# Mutating a nanobody against a Jeotgalibacillus Knr4/Smi1-like protein

The starting design was a 124-residue nanobody that set all three CDR loops against a largely helical face of a Knr4/Smi1-like domain-containing protein from Jeotgalibacillus. All structures and binding effects here are model predictions, not experimental findings.

Target: MVSDIERKLNITLPPEYVNSYPEIVEHSALYFYQDDTSVPIAQFYPAIETEAVNLFSMHETALAEELQEGMYPFAETVDGDWLCFYFDRGRLEEPQIIYVSRDQVYENQEEAIFPVASRFVDFLYMLRK

Starting nanobody: QVQLVESGGGLVQAGDSLTLSCAASGRGSFFIVNGWFRQHPGKEREFVASIIYVDGDTYYADSVKGRFTISRDDVKNMVYLQMNSLKPEDTAVYYCAADIFGNDSENEEEYDYWGQGTQVTVSS

The predicted pose of the binder on its target:
């Protein structure tokens, strides 16, 4: 299941994401702090292709909205923004975690992207329930 | 599907040492936080120690500081509680606990996964 999405996206998902994914989707109202501002998460996108909205379809959506290559949405915030894996060192390397202000991508992409964590495990440590 | 199993409990004399182990198994057995809690007879469960995966930071209840050490072995997927200079007051059922979120490791309500408990009895 997860391996099918990894193959179609041609990326390696963080092991900590794969291992924690079943548990994180069972929690509602997860959030984290970014610069003392609370960022509530609306959903983590399914890592399986049986749902119409999933990691693969959201990457296609991100490309259609002109988000730069290497950025893969994995969650949506309550405000409708994205949390993405960013494979800035290549698809075989561990991605960093970024926040994307979705409505600014088309107009001013440089200002739309904000670092959140260096590794997914660091992001997990930031999450609150 | 995730299981935590404690071992290493038993009957010891005051001043003895004992090592508790917590084995994690099952799909998705990755945790940001591991902790030990204990429950004295007739009392509510209390925090003993925790360890945070990201930095290896450890936290201890005041009553065990300097005597107990929590550690983990990522290769074996094991968490340990080394208990030195044991006192009769340490007599309790000890529980290992784990969570994939690590923001309040002293609060038992933040832990989703729990072992069955292992009895430690310290005689004078």
């Amino acid at each position: 299941m997860v391996s099918d999405i990894e193959r179609k996206l041609n990326i390696t998902l963080p092991p900590e994401y794969v291992n924690s994914y079943p548990e994180i989707v069972e929690h509602s109202a997860l959030y984290f702090y970014q610069d003392d501002t609370s960022v509530p998460i609306a959903q983590f996108y399914p890592a399986i292709e049986t749902e119409a909205v999933n990691l693969f379809s959201m990457h296609e959506t991100a490309l259609a909205e002109e988000l730069q290559e290497g950025m893969y949405p994995f969650a949506e915030t309550v405000d409708g923004d994205w949390l993405c894996f960013y494979f800035d060192r290549g698809r075989l390397e561990e991605p960093q975690i970024i926040y994307v202000s979705r409505d600014q991508v088309y107009e001013n992409q440089e200002e739309a992207i904000f670092p959140v964590a260096s590794r997914f495990v660091d992001f997990l440590y930031m999450l609150r329930k | 599907q995730v299981q935590l199993v404690e071992s290493g409990g038993g009957l010891v004399q005051a001043g003895d040492s004992l090592t508790l182990s917590c084995a994690a198994s099952g799909r998705g057995s990755f945790f940001i936080v591991n902790g030990w809690f204990r429950q004295h007879p007739g009392k509510e469960r209390e925090f003993v120690a925790s360890i945070i995966y990201v930095d290896g930071d450890t936290y201890y209840a005041d009553s065990v500081k300097g005597r107990f050490t929590i550690s983990r072995d990522d290769v074996k997927n094991m968490v340990y509680l080394q208990m030195n200079s044991l006192k009769p007051e340490d007599t309790a059922v000890y529980y290992c606990a784990a969570d994939i979120f690590g923001n309040d490791s002293e609060n038992e309500e933040e832990y989703d996964y729990w072992g069955q408990g292992t009895q430690v009895t310290v005689s004078s």

With each chain numbered sequentially, CDR1 and CDR2 mainly covered the target's Val121, Leu124 and Tyr125. In CDR3, Ile100 lay against target Glu23 and Ile24, Phe101 nestled among His27, Leu30, Leu127 and Lys129, and Asp99 and Asp112 formed salt bridges with that lysine. Each variant was built on the best design so far, the baseline.

## G28F, F101Q and E110Y

This variant gave a large predicted loss, with no reliable binding pose. Glutamine removed the binder's Phe101 ring from beside target Leu30 and Leu127, a plausible cause, though the two new aromatics could also have interfered.

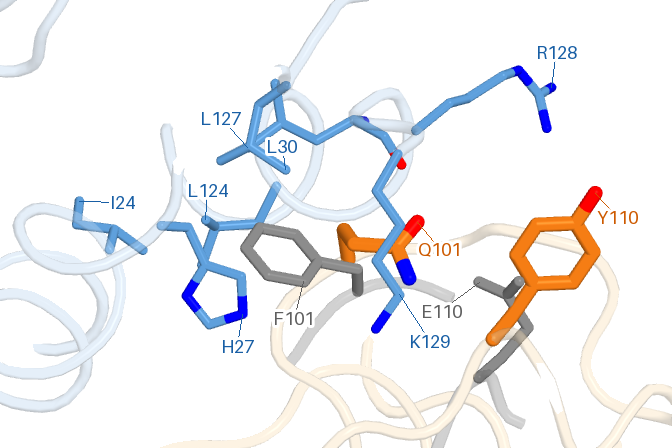
F101Q and E110Y near target His27, Leu30 and Lys129, with old side chains gray, new ones orange and target residues blue. These views use one predicted model apiece and draw its polar contacts as dashes; the text counts only contacts that most of the models share.

## Y53V and D112N

A large loss was predicted, and the complex could not be placed confidently. Binder Tyr53 had covered target Val121, while Asp112 had bonded to His27 and Lys129. Valine has less reach, and neutral asparagine cannot form a salt bridge.

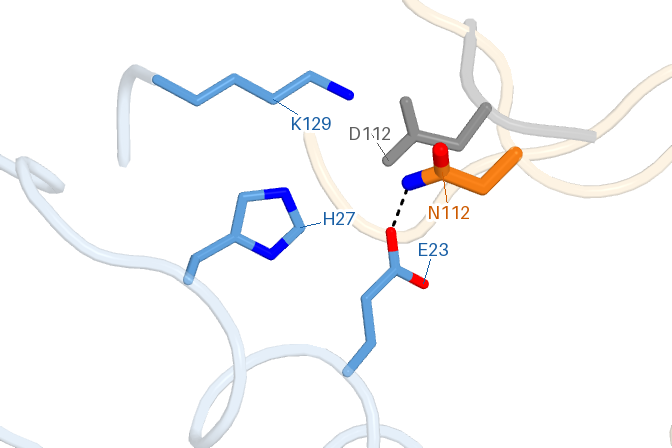
D112N beside target Glu23, His27 and Lys129.

## F30R and I32L

Together these produced a predicted loss. Binder Phe30 had rested on target Glu16, Asn19 and Leu124, whereas arginine only grazed Asn19. Leu32 kept target Leu124 but exchanged Tyr125 for Val121. The missing aromatic packing seems the likelier cost.

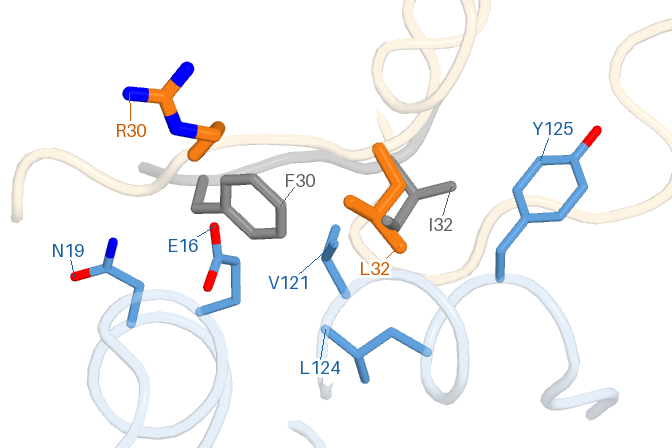
F30R and I32L with target Glu16, Asn19, Leu124 and Tyr125.

## I52L and N103T

Predicted binding was essentially unchanged, so the baseline stayed. Binder Leu52 met target Tyr125 as isoleucine had, and position 103 switched from Arg128 to Tyr125. Two new backbone hydrogen bonds to that tyrosine may have offset packing lost elsewhere.

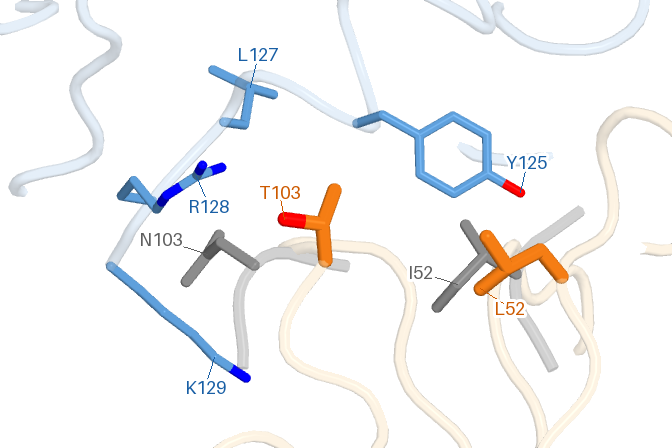
N103T and I52L near target Tyr125 and Arg128.

## E110D and Y111R

The prediction showed neither gain nor loss, and neither mutation was kept. Binder Asp110 retained the backbone hydrogen bond to target Lys129, which need not depend on side-chain length. Arg111 made no lasting contact, but the tyrosine had hardly made any.

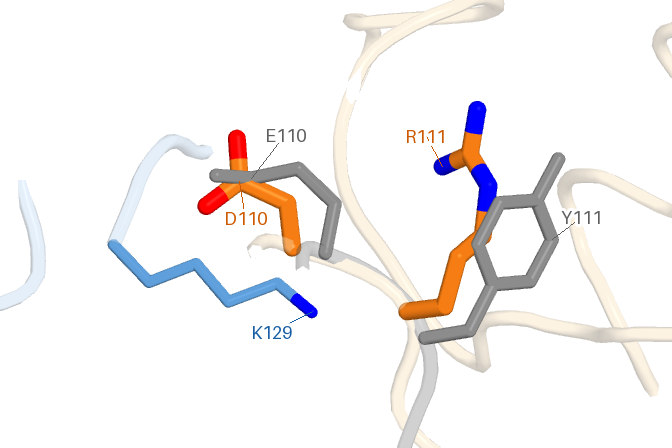
E110D and Y111R beside target Lys129.

## F30H and V54H

The two histidines brought a large predicted loss and no dependable pose. Binder Phe30 had touched target Leu124, and Val54 had sat on Val121 and Tyr125. Polar imidazole rings may have suited these greasy surfaces poorly.

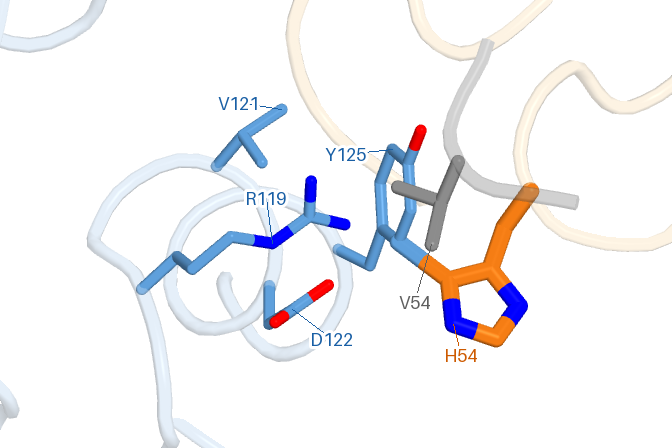
V54H near target Arg119, Val121 and Tyr125.

## I100W, E110W and D112Y

This combination came out as a predicted loss. Binder Trp100 shifted from target Glu23 and Ile24 to Asn19, Ser20 and Leu124, perhaps crowding binder Phe30, which lost two contacts. Trp110 packed against target Lys129 instead of hydrogen bonding to it. Tyr112 reached target Glu23 and Glu26 but gave up the salt bridge, and binder Asp99 ended up near the like-charged Glu23.

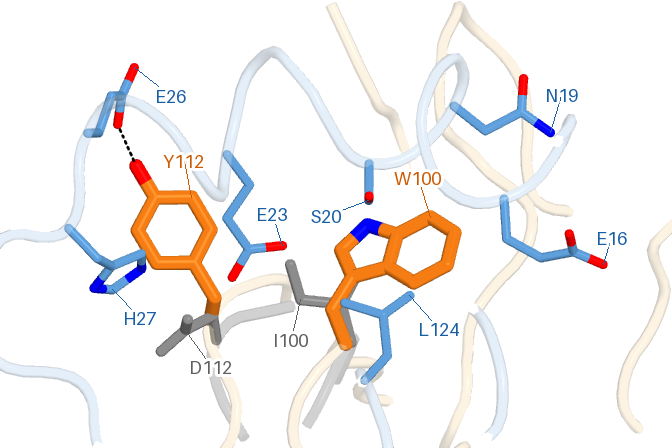
I100W and D112Y with target Ser20, Glu23, Glu26 and Leu124.

## I32F and I52A

The result was a large predicted loss, without a credible pose. Both binder isoleucines had leaned on target Tyr125. Enlarging one and truncating the other may have spoiled the fit around its ring.

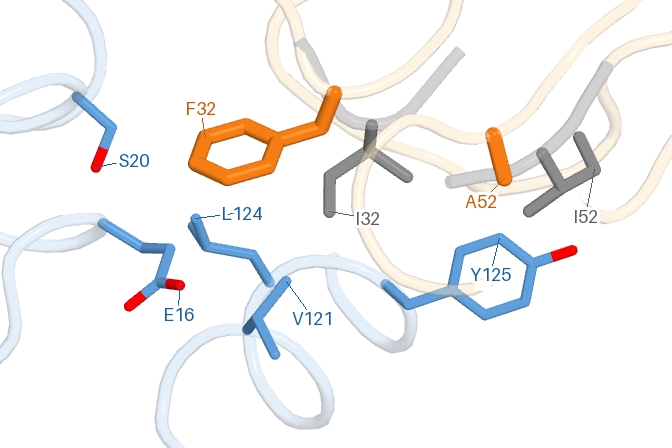
I32F and I52A around target Leu124 and Tyr125.

## I32L, D99E and I100V

These left predicted binding about level and were not carried forward. The chemistry was conserved: binder Leu32 still covered target Leu124 and Tyr125, Glu99 still paired with Lys129, and the smaller Val100 kept Glu23 while trading Ile24 for Ser20.

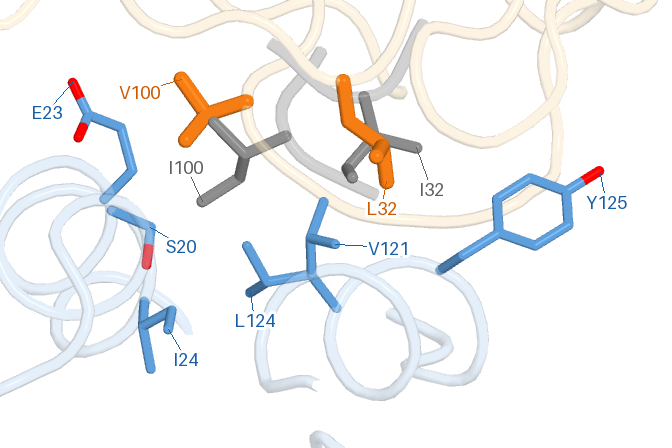
I100V and I32L near target Ser20, Glu23, Leu124 and Tyr125.

## I100L and Y111D

A predicted loss followed. Binder Leu100 kept target Glu23 and Ile24 and added Ser20, while Asp111, like the tyrosine before it, only brushed Lys129. The contacts did not explain this result.

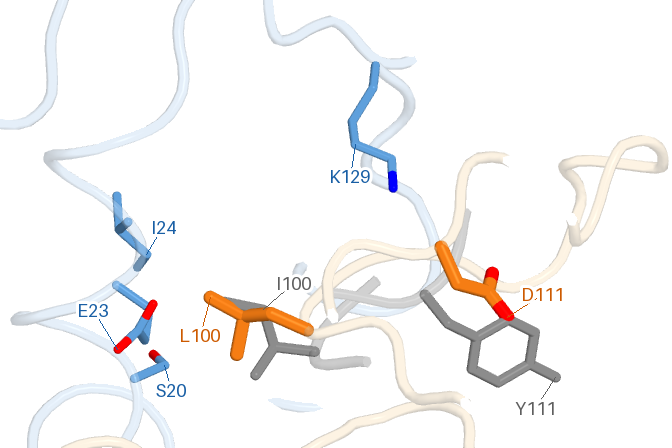
I100L and Y111D with target Ser20, Glu23, Ile24 and Lys129.

## F30R and F101L

The predicted loss was large, and no convincing pose emerged. Both of the binder's interface phenylalanines were gone. Leucine is hydrophobic too, but may have been too small to span target His27, Leu30 and Leu127.

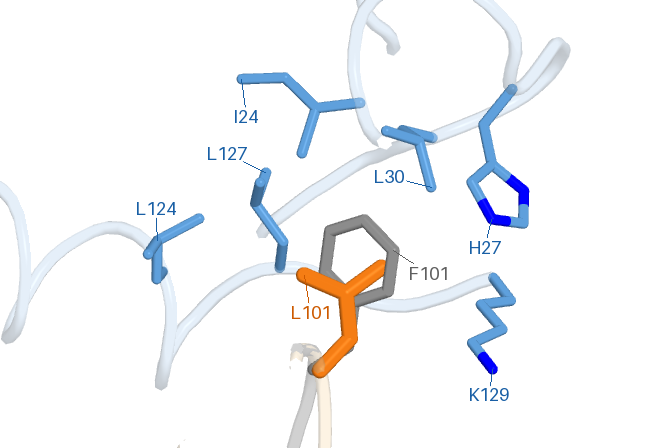
F101L among target His27, Leu30 and Leu127.

## I32L and G102V

This pair gave a predicted gain and became the baseline. Binder Leu32 kept target Leu124 and Tyr125 and added a backbone hydrogen bond to the latter. Binder Phe30 and Ile100 picked up target Ser20 while releasing Leu124 and Ile24, respectively, and Tyr53 gained a hydrogen bond to Glu16.

Binder Gly102 had skimmed the target, and valine made no persistent contact. It may have stiffened CDR3, since I32L had brought no gain in other combinations, but it was never tested alone.

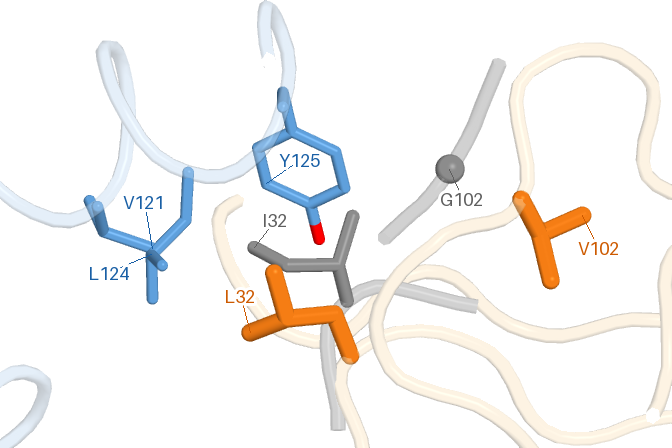
I32L and G102V near target Val121, Leu124 and Tyr125.

## I52F, V54D and F101Q

Against the new baseline, these amounted to a predicted loss. Binder Phe52 stayed on target Tyr125. Asp54 formed a salt bridge with target Arg119, but left Tyr125 and approached the negatively charged Glu16. Gln101 retained only target Lys129 from the phenylalanine's broad footprint, probably a substantial cost.

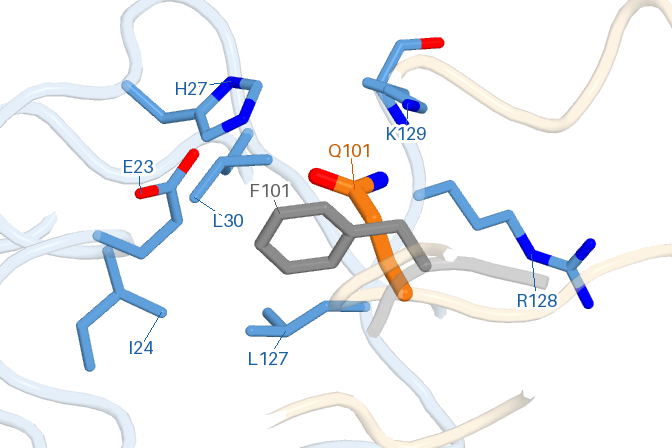
F101Q with target His27, Leu30, Leu127 and Lys129.

## V33T and Y53K

A large predicted loss left this variant without a trustworthy pose. Binder Val33 had been marginal, but Tyr53 had packed on target Val121 and hydrogen bonded to Glu16 and, through the backbone, Tyr125. Lysine could complement the glutamate's charge, yet lacks a ring for packing.

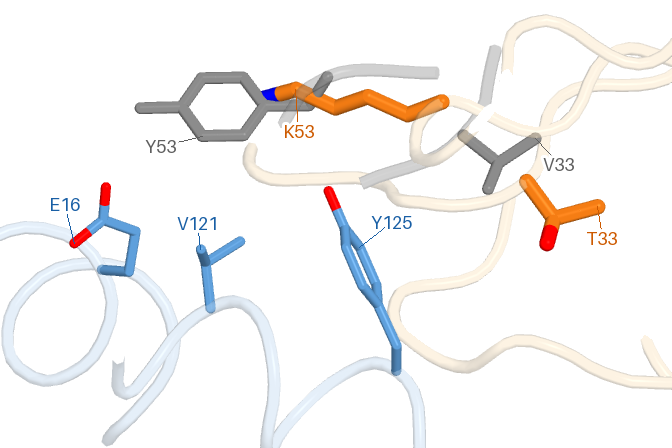
Y53K and V33T near target Glu16, Val121 and Tyr125.

## R27K and G56D

Predicted binding hardly moved, and the baseline stood. Neither binder position had engaged the target consistently. Afterwards Lys27 just grazed target Pro22 and Asp56 remained unengaged, as expected at the periphery.

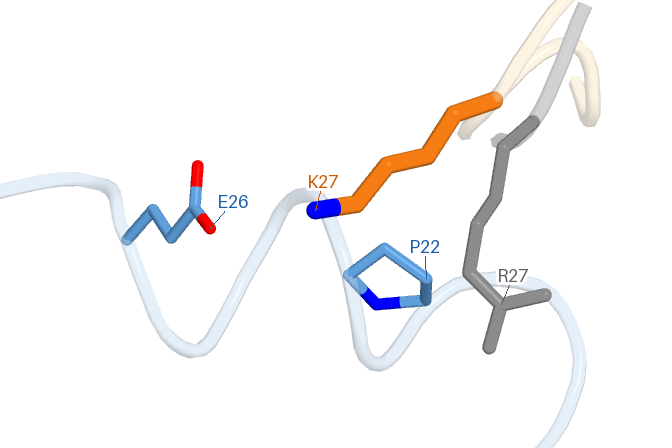
R27K near target Pro22 and Glu26.

## I52L, I100F and N107D

These delivered a predicted gain, and all three entered the baseline. Binder Phe100 kept target Ser20 and Glu23 and extended to Ile24 and Leu124, so its ring plausibly bridged the two helices. Leu52 stayed on target Tyr125, and position 107 remained out of contact.

Elsewhere, binder Asp55 paired with target Arg119 and Val102 reached Tyr125, while Asp99 lost its salt bridge to Lys129. No single mutation could be credited.

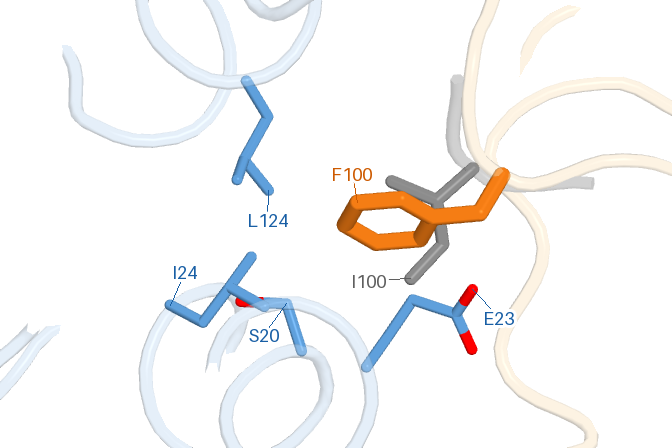
I100F among target Ser20, Glu23, Ile24 and Leu124.

## F100K and F101V

This variant suffered a large predicted loss, with no well-defined pose. It removed both adjacent CDR3 rings, putting a charge where the binder had met target Ile24 and Leu124, and a short side chain where it had reached Leu30 and Leu127.

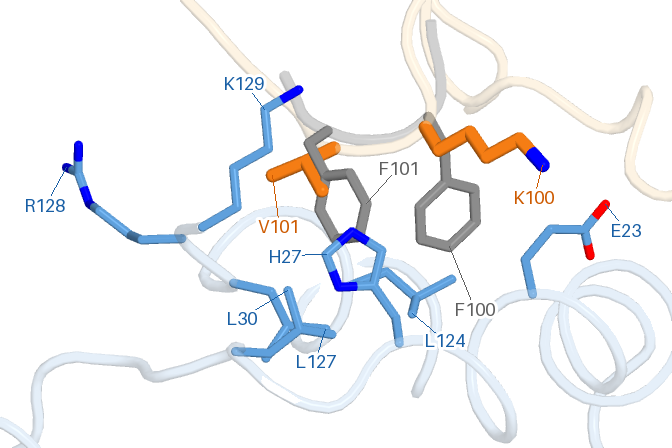
F101V and F100K near target Glu23, His27, Leu124 and Leu127.

## What this target wants from a binder

The best design carried I32L, I52L, I100F, G102V and N107D. It showed a large predicted gain over the start, though its modelled interface was only moderately confident.

Final nanobody: QVQLVESGGGLVQAGDSLTLSCAASGRGSFFLVNGWFRQHPGKEREFVASILYVDGDTYYADSVKGRFTISRDDVKNMVYLQMNSLKPEDTAVYYCAADFFVNDSEDEEEYDYWGQGTQVTVSS

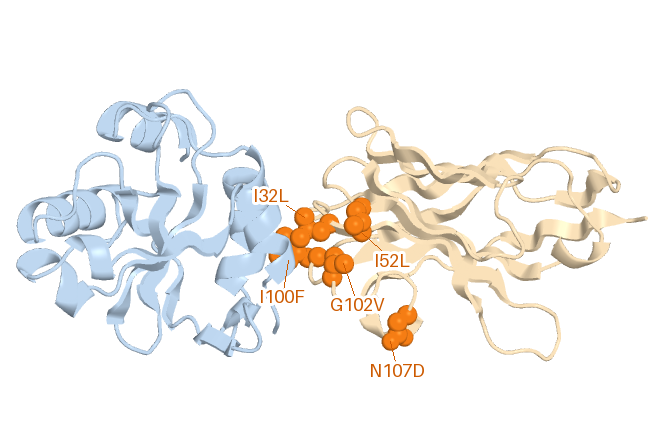
The final complex, with the target pale blue, the binder pale orange and side chains that differ from the start as orange spheres.

The predictions favored aromatic rings at binder Phe101, facing target His27, Leu30 and Leu127, and at Phe30 and Tyr53, near target Glu16. Every variant replacing one of these was a predicted loss, although always alongside other mutations. Binder position 100 did best with phenylalanine across target Ile24 and Leu124; valine was tolerated, while tryptophan, leucine and lysine appeared only in losses.

Around target Tyr125, the predictions favored medium aliphatic side chains: binder Leu32, Leu52, Val54 and Val102. At the edges, binder Asp112 and Asp55 complemented target Lys129 and Arg119. They argued against removing the Asp112 charge, greatly resizing the residues around Tyr125, or putting polar and charged side chains on the hydrophobic patch, even when that bought a salt bridge.